A nanobody against a Gallaecimonas STAS domain protein

The target is a STAS domain-containing protein from Gallaecimonas.

Target sequence: MERISLPQRLTVAQTPELWGSWKGFQKQELVVDVKDVHQVDVAGLQLLLKLKLANQLTWEAHSDALYQAASLAGVEAMLALPGQQEGQS

Starting nanobody, numbered sequentially along the chain: QVQLVESGGGVVQTGDSLMLSCTVSGHTISKNAAGWFRQTPRKQREFVAAIIGRYGFKIYGNSVKGRFTVSRDNAKNMVYLRMNSLKPEDTAVYFCAVSDTTEGPMTREEEYDYWGQGTQVTVSS

Here is the predicted structure of the unmutated complex.
């Protein structure tokens, strides 16, 4: 089970390089550490969805930026992100 | 010619921290993959950690479970491995490796093009 530490920015600028590496992970259990993420756009969210669809992901730590971007884009439930507060959805 | 030189290995006790360094010459690490593997006599070489690409995302092997941190200094062309909460099972020869590409997960030894000679880490119980 590998652990991926996400970079600070998950935007269209980063996603081609990240996908080049991440497309090699299939049918694995991955831990994804989000603590450093502070900028996310739709391309970044789609990349995380592709990673989740190909693997079993466990999220680690919390990122307000990631949670808010996923919530605004309507993909929070699809990603299964933990809630921002104790009453997680 | 590409050369990788590891340093910082040694004998430590369970629970200690240690930092390994890898000096890379003849190859630029800032846009490529650089990583650490380890070898014990009874096992195949095991992936430990890698830092990948221009934006420096990181991947860690199963056995190090948040205890190790990989990093790099692009100006000095050096790769580091900080190892915390060391256990006897971390005893191994640690190898630094660098690749010409960032394509693929970079968690397998066949994906790396250049290798150091290794540094021994021994963790006493």
């Amino acid at each position: 089970m590998e652990r991926i530490s996400l970079p600070q920015r998950l935007t269209v600028a980063q996603t081609p390089e990240l996908w080049g590496s991440w497309k090699g992970f299939q049918k694995q259990e991955l831990v994804v550490d989000v603590k450093d993420v502070h900028q996310v756009d739709v391309a970044g969210l789609q990349l995380l969805l592709k990673l989740k669809l190909a693997n079993q992901l466990t999220w680690e730590a919390h990122s307000d930026a990631l949670y808010q971007a996923a919530s605004l884009a309507g993909v929070e439930a699809m990603l299964a992100l933990p809630g921002q507060q104790e009453g997680q959805s | 010619q590409v050369q990788l030189v590891e340093s910082g290995g040694g004998v430590v006790q369970t629970g200690d921290s240690l930092m390994l360094s890898c000096t890379v010459s003849g190859h630029t690490i800032s846009k490529n993959a650089a990583g650490w593997f380890r070898q014990t006599p009874r096992k195949q070489r095991e992936f430990v950690a890698a830092i990948i690409g221009r934006y420096g995302f990181k991947i860690y092997g199963n056995s190090v479970k948040g205890r190790f941190t990989v990093s790099r200094d692009n100006a000095k062309n050096m790769v580091y491995l900080r190892m915390n909460s060391l256990k006897p099972e971390d005893t191994a020869v640690y190898f630094c490796a660098v690749s010409d590409t960032t394509e693929g997960p970079m968690t397998r030894e066949e994906e790396y093009d250049y290798w150091g000679q290794g540094t021994q880490v021994t963790v006493s119980s």

All structures and binding effects here are computed rather than measured, and could be mistaken.

1. The change p.Pro105Tyr, in CDR3, appears to impair binding to the target. The proline lies against the target's Gly24 and Phe25, whereas the tyrosine mutant cannot be placed reliably. The larger ring may not fit, or the loop may need proline's rigidity. The starting design remains the parent sequence.

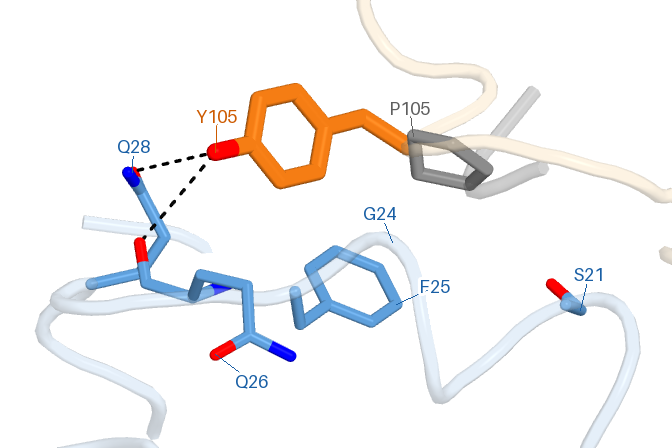
The p.Pro105Tyr site near target Gly24 and Phe25, with the old side chain gray, the new one orange and target residues blue. These views use one predicted model apiece and draw its polar contacts as dashes; the text goes by what most predictions agree on, which may be fewer bonds.

2. With p.Ile59Val, in CDR2, predicted affinity is higher than for the parent sequence. Isoleucine touches the target's Glu2 and Phe25, and the shorter valine keeps only Phe25. Elsewhere, binder Tyr55 gains contact with target Glu17, while binder Asn62 loses its backbone hydrogen bond to target Met1. Perhaps the smaller side chain lets the interface settle differently. This mutant becomes the parent sequence.

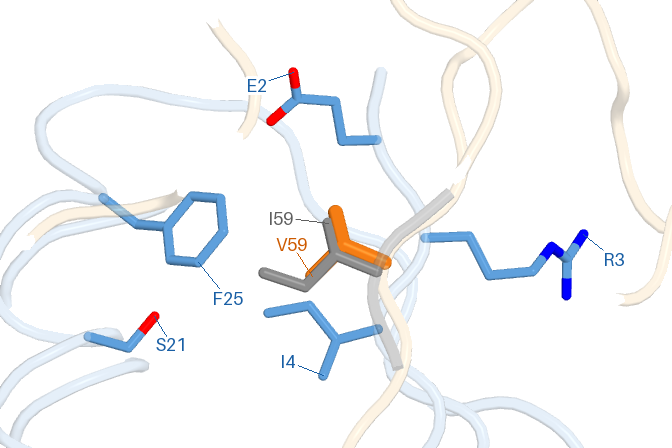
The p.Ile59Val site with target Glu2, Ile4 and Phe25.

3. Here p.Gly53Gln, in CDR2, lowers predicted binding. Glycine only grazes the target's Glu17, while glutamine rests against it and hydrogen-bonds to its backbone. However, the binder's Arg54 loses its hydrogen bond to Glu17 and Tyr55 loses its contact there, so glutamine seems to displace its neighbours. Gly53 stays.

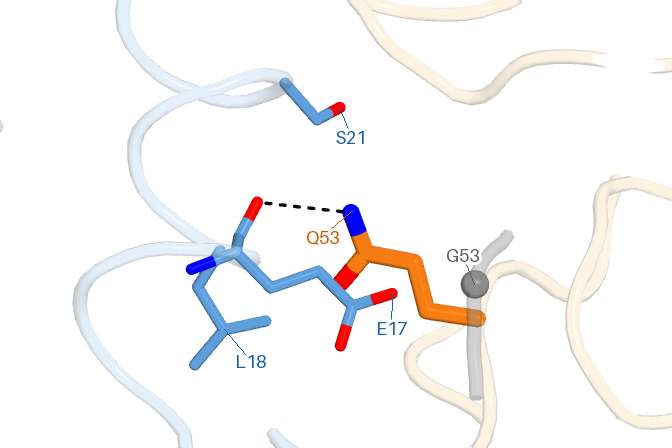
The p.Gly53Gln site with target Glu17, Leu18 and Ser21.

4. In the model, p.Gly104Ala in CDR3 appears to improve binding. The glycine backbone hydrogen-bonds to Gly20 and Ser21 of the target helix, yet alanine merely brushes Ser21. The contacts do not explain the gain, though a methyl group may restrain a flexible loop at little cost in space. Ala104 joins the parent sequence.

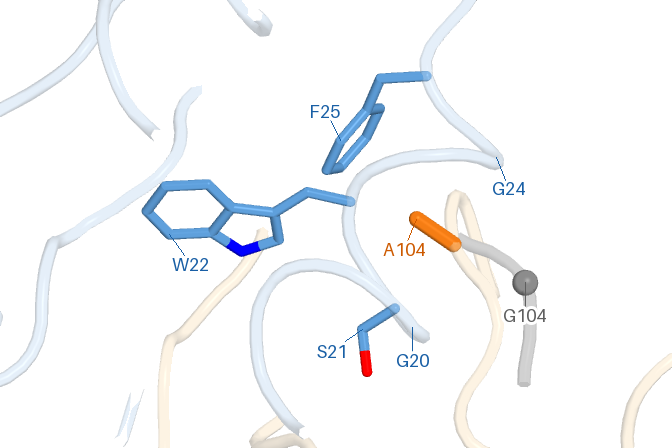
The p.Gly104Ala site with target Gly20, Ser21 and Trp22.

5. For p.Phe57Asp, in CDR2, predicted affinity is far lower than for the parent sequence. Phenylalanine sits against the target's Leu18, Ser21 and Trp22, and with aspartate no dependable complex emerges. A short, charged side chain would be costly to bury on this largely hydrophobic patch. The change is dropped.

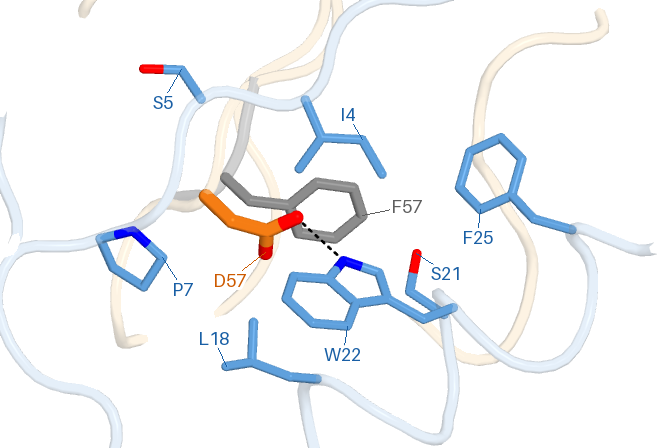
The p.Phe57Asp site with target Leu18, Ser21, Trp22 and Phe25.

6. Here p.Thr102Ser, in CDR3, weakens modelled binding. Threonine makes glancing contact with the target's Ser21, and serine does the same with Gly20 and Ser21. So little differs that the contacts offer no explanation, although threonine's branched side chain may help shape the loop. Thr102 is retained.

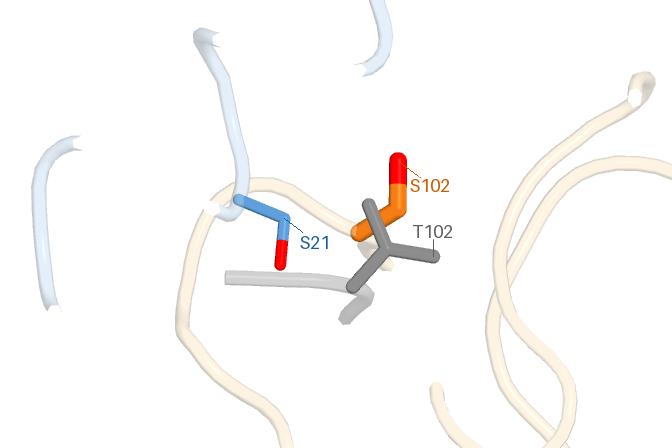
The p.Thr102Ser site beside target Ser21.

7. The change p.Phe57Trp, in CDR2, appears to improve predicted binding greatly. Tryptophan keeps phenylalanine's contacts with the target's Leu18, Ser21 and Trp22, and also reaches Ile4, Pro7 and Phe25. The broader indole ring probably fills the hydrophobic space between the target's strand and helix more completely. The parent sequence now carries Val59, Ala104 and Trp57.

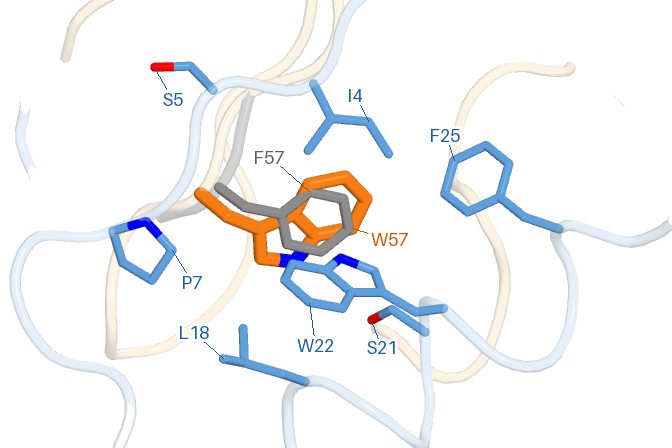
The p.Phe57Trp site among target Ile4, Pro7, Leu18, Ser21, Trp22 and Phe25.

8. The CDR3 mutant p.Pro105Ala has lower predicted affinity than the parent sequence. Alanine still meets the target's Gly24 and Phe25, but binder Thr107 loses contact with target Glu2. This suggests that the proline ring also positions the adjoining stretch of loop. Pro105 stays.

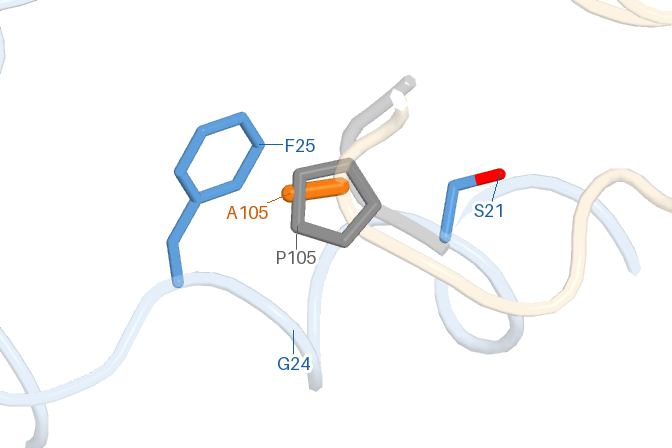
The p.Pro105Ala site with target Gly24 and Phe25.

9. Here p.Tyr55His, in CDR2, reduces computed binding. Tyrosine lies along the target's Gln14 and Glu17 and hydrogen-bonds to the backbone of Ala13. Histidine keeps the packing but loses that bond, and binder Lys58 no longer rests on target Ser5. The smaller, more polar ring may cover this part of the helix less well, and it is not adopted.

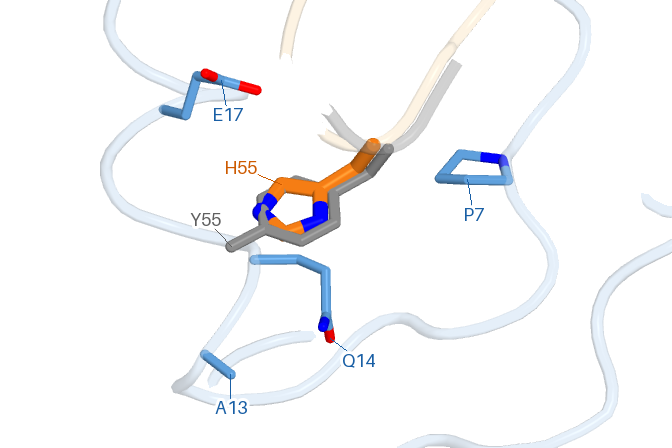
The p.Tyr55His site with target Ala13, Gln14 and Glu17.

10. At the same position, p.Tyr55Trp appears to have essentially no effect on predicted binding. Tryptophan also lies on the target's Gln14 and Glu17 and, like histidine, lacks the bond to Ala13. That bond therefore seems dispensable when the ring is large enough. The parent sequence keeps Tyr55.

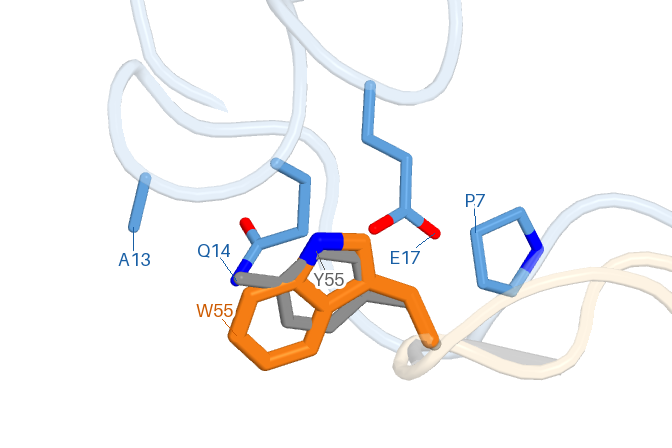
The p.Tyr55Trp site with target Ala13, Gln14 and Glu17.

11. With p.Trp57Ala, in CDR2, predicted affinity is lower than for the parent sequence. Tryptophan's extensive packing gives way to faint contact with the target's Ser5 and Leu18. Hydrogen bonds rearrange around it: binder Tyr55 trades target Ala13 for Glu17, and binder Thr102 and Ala104 form new ones to target Ser21. These apparently cannot make up for the vacated hydrophobic space, so Trp57 stays.

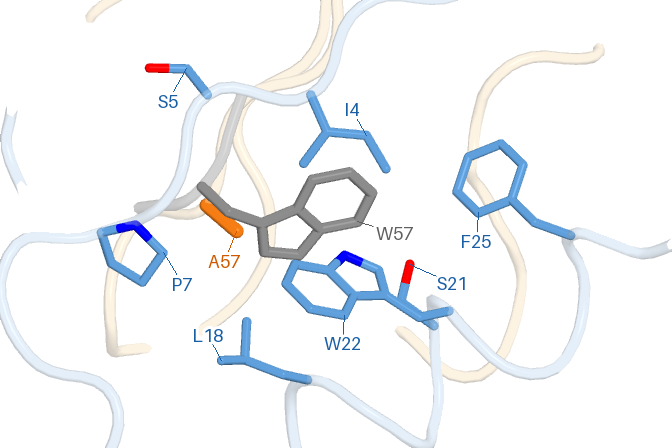
The p.Trp57Ala site among target Ile4, Ser5, Pro7, Leu18, Trp22 and Phe25.

12. Here p.Pro105Gly, in CDR3, lowers predicted binding sharply. Glycine makes a backbone hydrogen bond to the target's Ser21 but gives up the packing on Gly24 and Phe25. The binder's Glu103 and Thr107 also lose contact with target Gly20 and Glu2, respectively. Glycine removes both surface and rigidity, which may be why it fares worse than alanine. It is discarded.

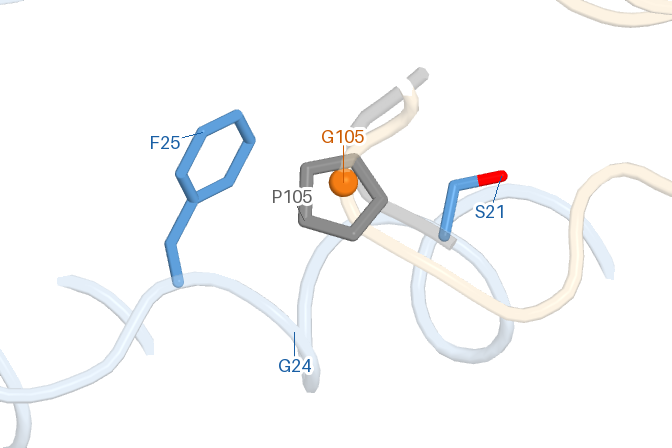
The p.Pro105Gly site with target Ser21, Gly24 and Phe25.

13. The change p.Lys58Arg, in CDR2, appears to leave modelled binding about where it was. Both residues rest on the target's Ser5 and pair with it backbone to backbone. Arginine adds another hydrogen bond to Ser5 and a salt bridge to target Asp36, but approaches the positively charged target Lys35. Attraction and repulsion may cancel. Lys58 is kept.

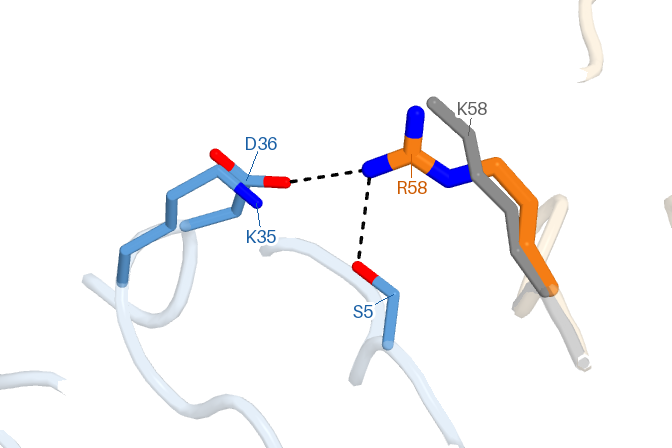
The p.Lys58Arg site with target Ser5, Lys35 and Asp36.

14. For p.Gly53Gln, now made in a parent sequence that includes Ala104 and Trp57, predicted affinity is far lower. Glycine again just skims the target's Glu17, but this time the mutant has no trustworthy placement. Together with mutant 3, this suggests that CDR2 has little room for a long side chain here. Gly53 remains.

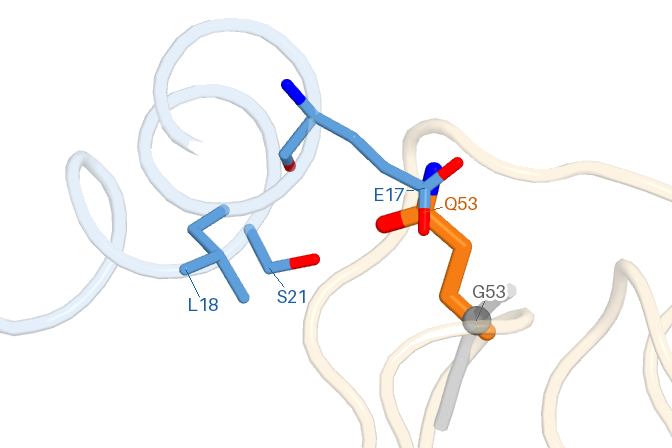
The p.Gly53Gln mutant laid onto the parent's pose, with target Glu17, Leu18 and Ser21.

15. Here p.Glu103Ser, in CDR3, keeps predicted binding roughly steady. Glutamate lies on the target's Gly20 and forms a salt bridge with Lys23, whereas serine only brushes Gly20 and Ser21. Binder Thr107 also loses contact with target Glu2. The salt bridge seems to contribute little, as is common for pairs exposed to water. The parent sequence is unchanged.

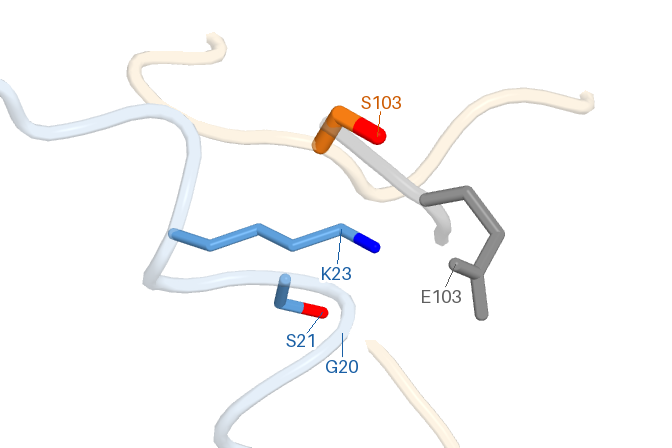
The p.Glu103Ser site with target Gly20, Ser21 and Lys23.

16. The change p.Tyr55Lys, in CDR2, appears to impair predicted binding severely. Tyrosine engages the target's Ala13, Gln14 and Glu17, while the lysine mutant yields no convincing complex. Although Glu17 offers an opposite charge, a flexible chain presumably cannot replace a broad aromatic face. Tyr55 stays.

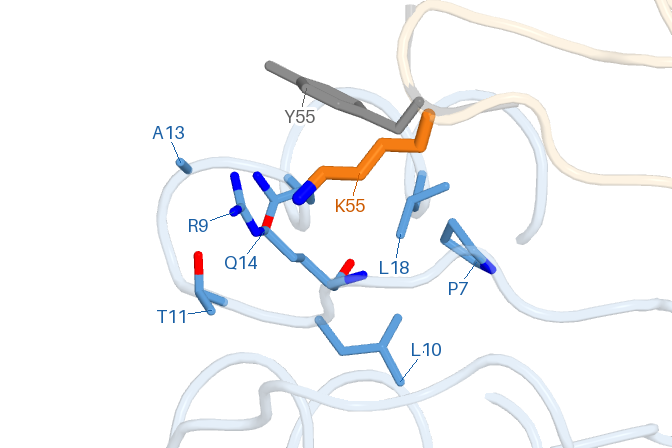
The p.Tyr55Lys mutant laid onto the parent's pose, with target Arg9, Ala13, Gln14 and Leu18.

17. The CDR3 mutant p.Ala104Leu has lower predicted affinity than the parent sequence. Both side chains make only marginal contact with the target's Gly20 and Ser21, so the contacts leave the loss unexplained. Leucine may add bulk that the loop accommodates poorly, with no packing in return. Ala104 is retained.

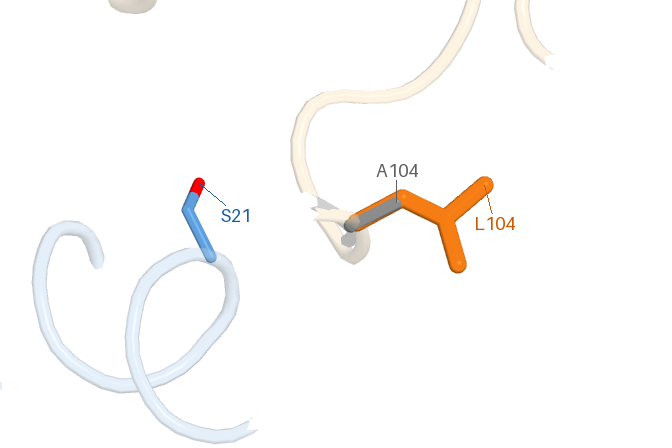
The p.Ala104Leu site beside target Ser21.

The best design overall is mutant 7, which combines p.Ile59Val, p.Gly104Ala and p.Phe57Trp. It is predicted to bind far better than the starting nanobody, with a confidently modelled interface.

Final sequence: QVQLVESGGGVVQTGDSLMLSCTVSGHTISKNAAGWFRQTPRKQREFVAAIIGRYGWKVYGNSVKGRFTVSRDNAKNMVYLRMNSLKPEDTAVYFCAVSDTTEAPMTREEEYDYWGQGTQVTVSS

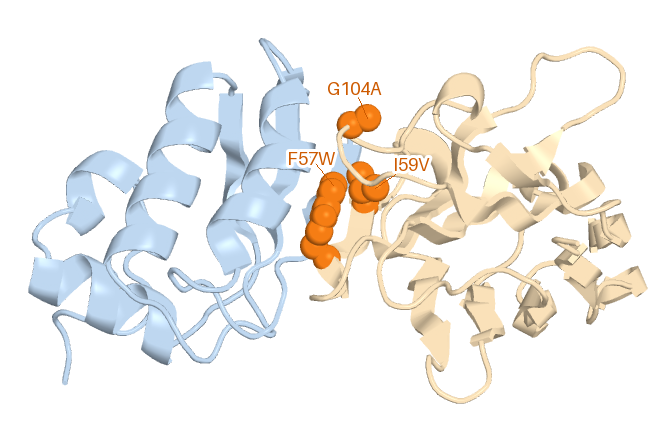
The final complex, with the target pale blue, the binder pale orange and the side chains that differ from the start as orange spheres.

Against this target, the predictions favor above all a large aromatic at binder position 57, best of those tried being tryptophan, filling the space lined by the target's Ile4, Pro7, Leu18, Ser21, Trp22 and Phe25. They also favor a broad ring at binder position 55, tyrosine or tryptophan, over target Gln14 and Glu17, and proline at binder position 105 against target Gly24 and Phe25. Alongside these, binder Lys58 and Tyr60 pair through their backbones with Ser5 and Arg3 of the target strand, and binder Arg54 forms a salt bridge with target Glu17.

At the surrounding binder positions, the models prefer compact residues: glycine at 53, valine over isoleucine at 59, and alanine over both glycine and leucine at 104. At 102, threonine is preferred to serine. Adding a salt bridge at 58 or removing one at 103 makes little predicted difference. The changes to avoid are charged or smaller replacements for the aromatics at 55 and 57, bulky side chains at 53 and 104, and loss of the proline at 105.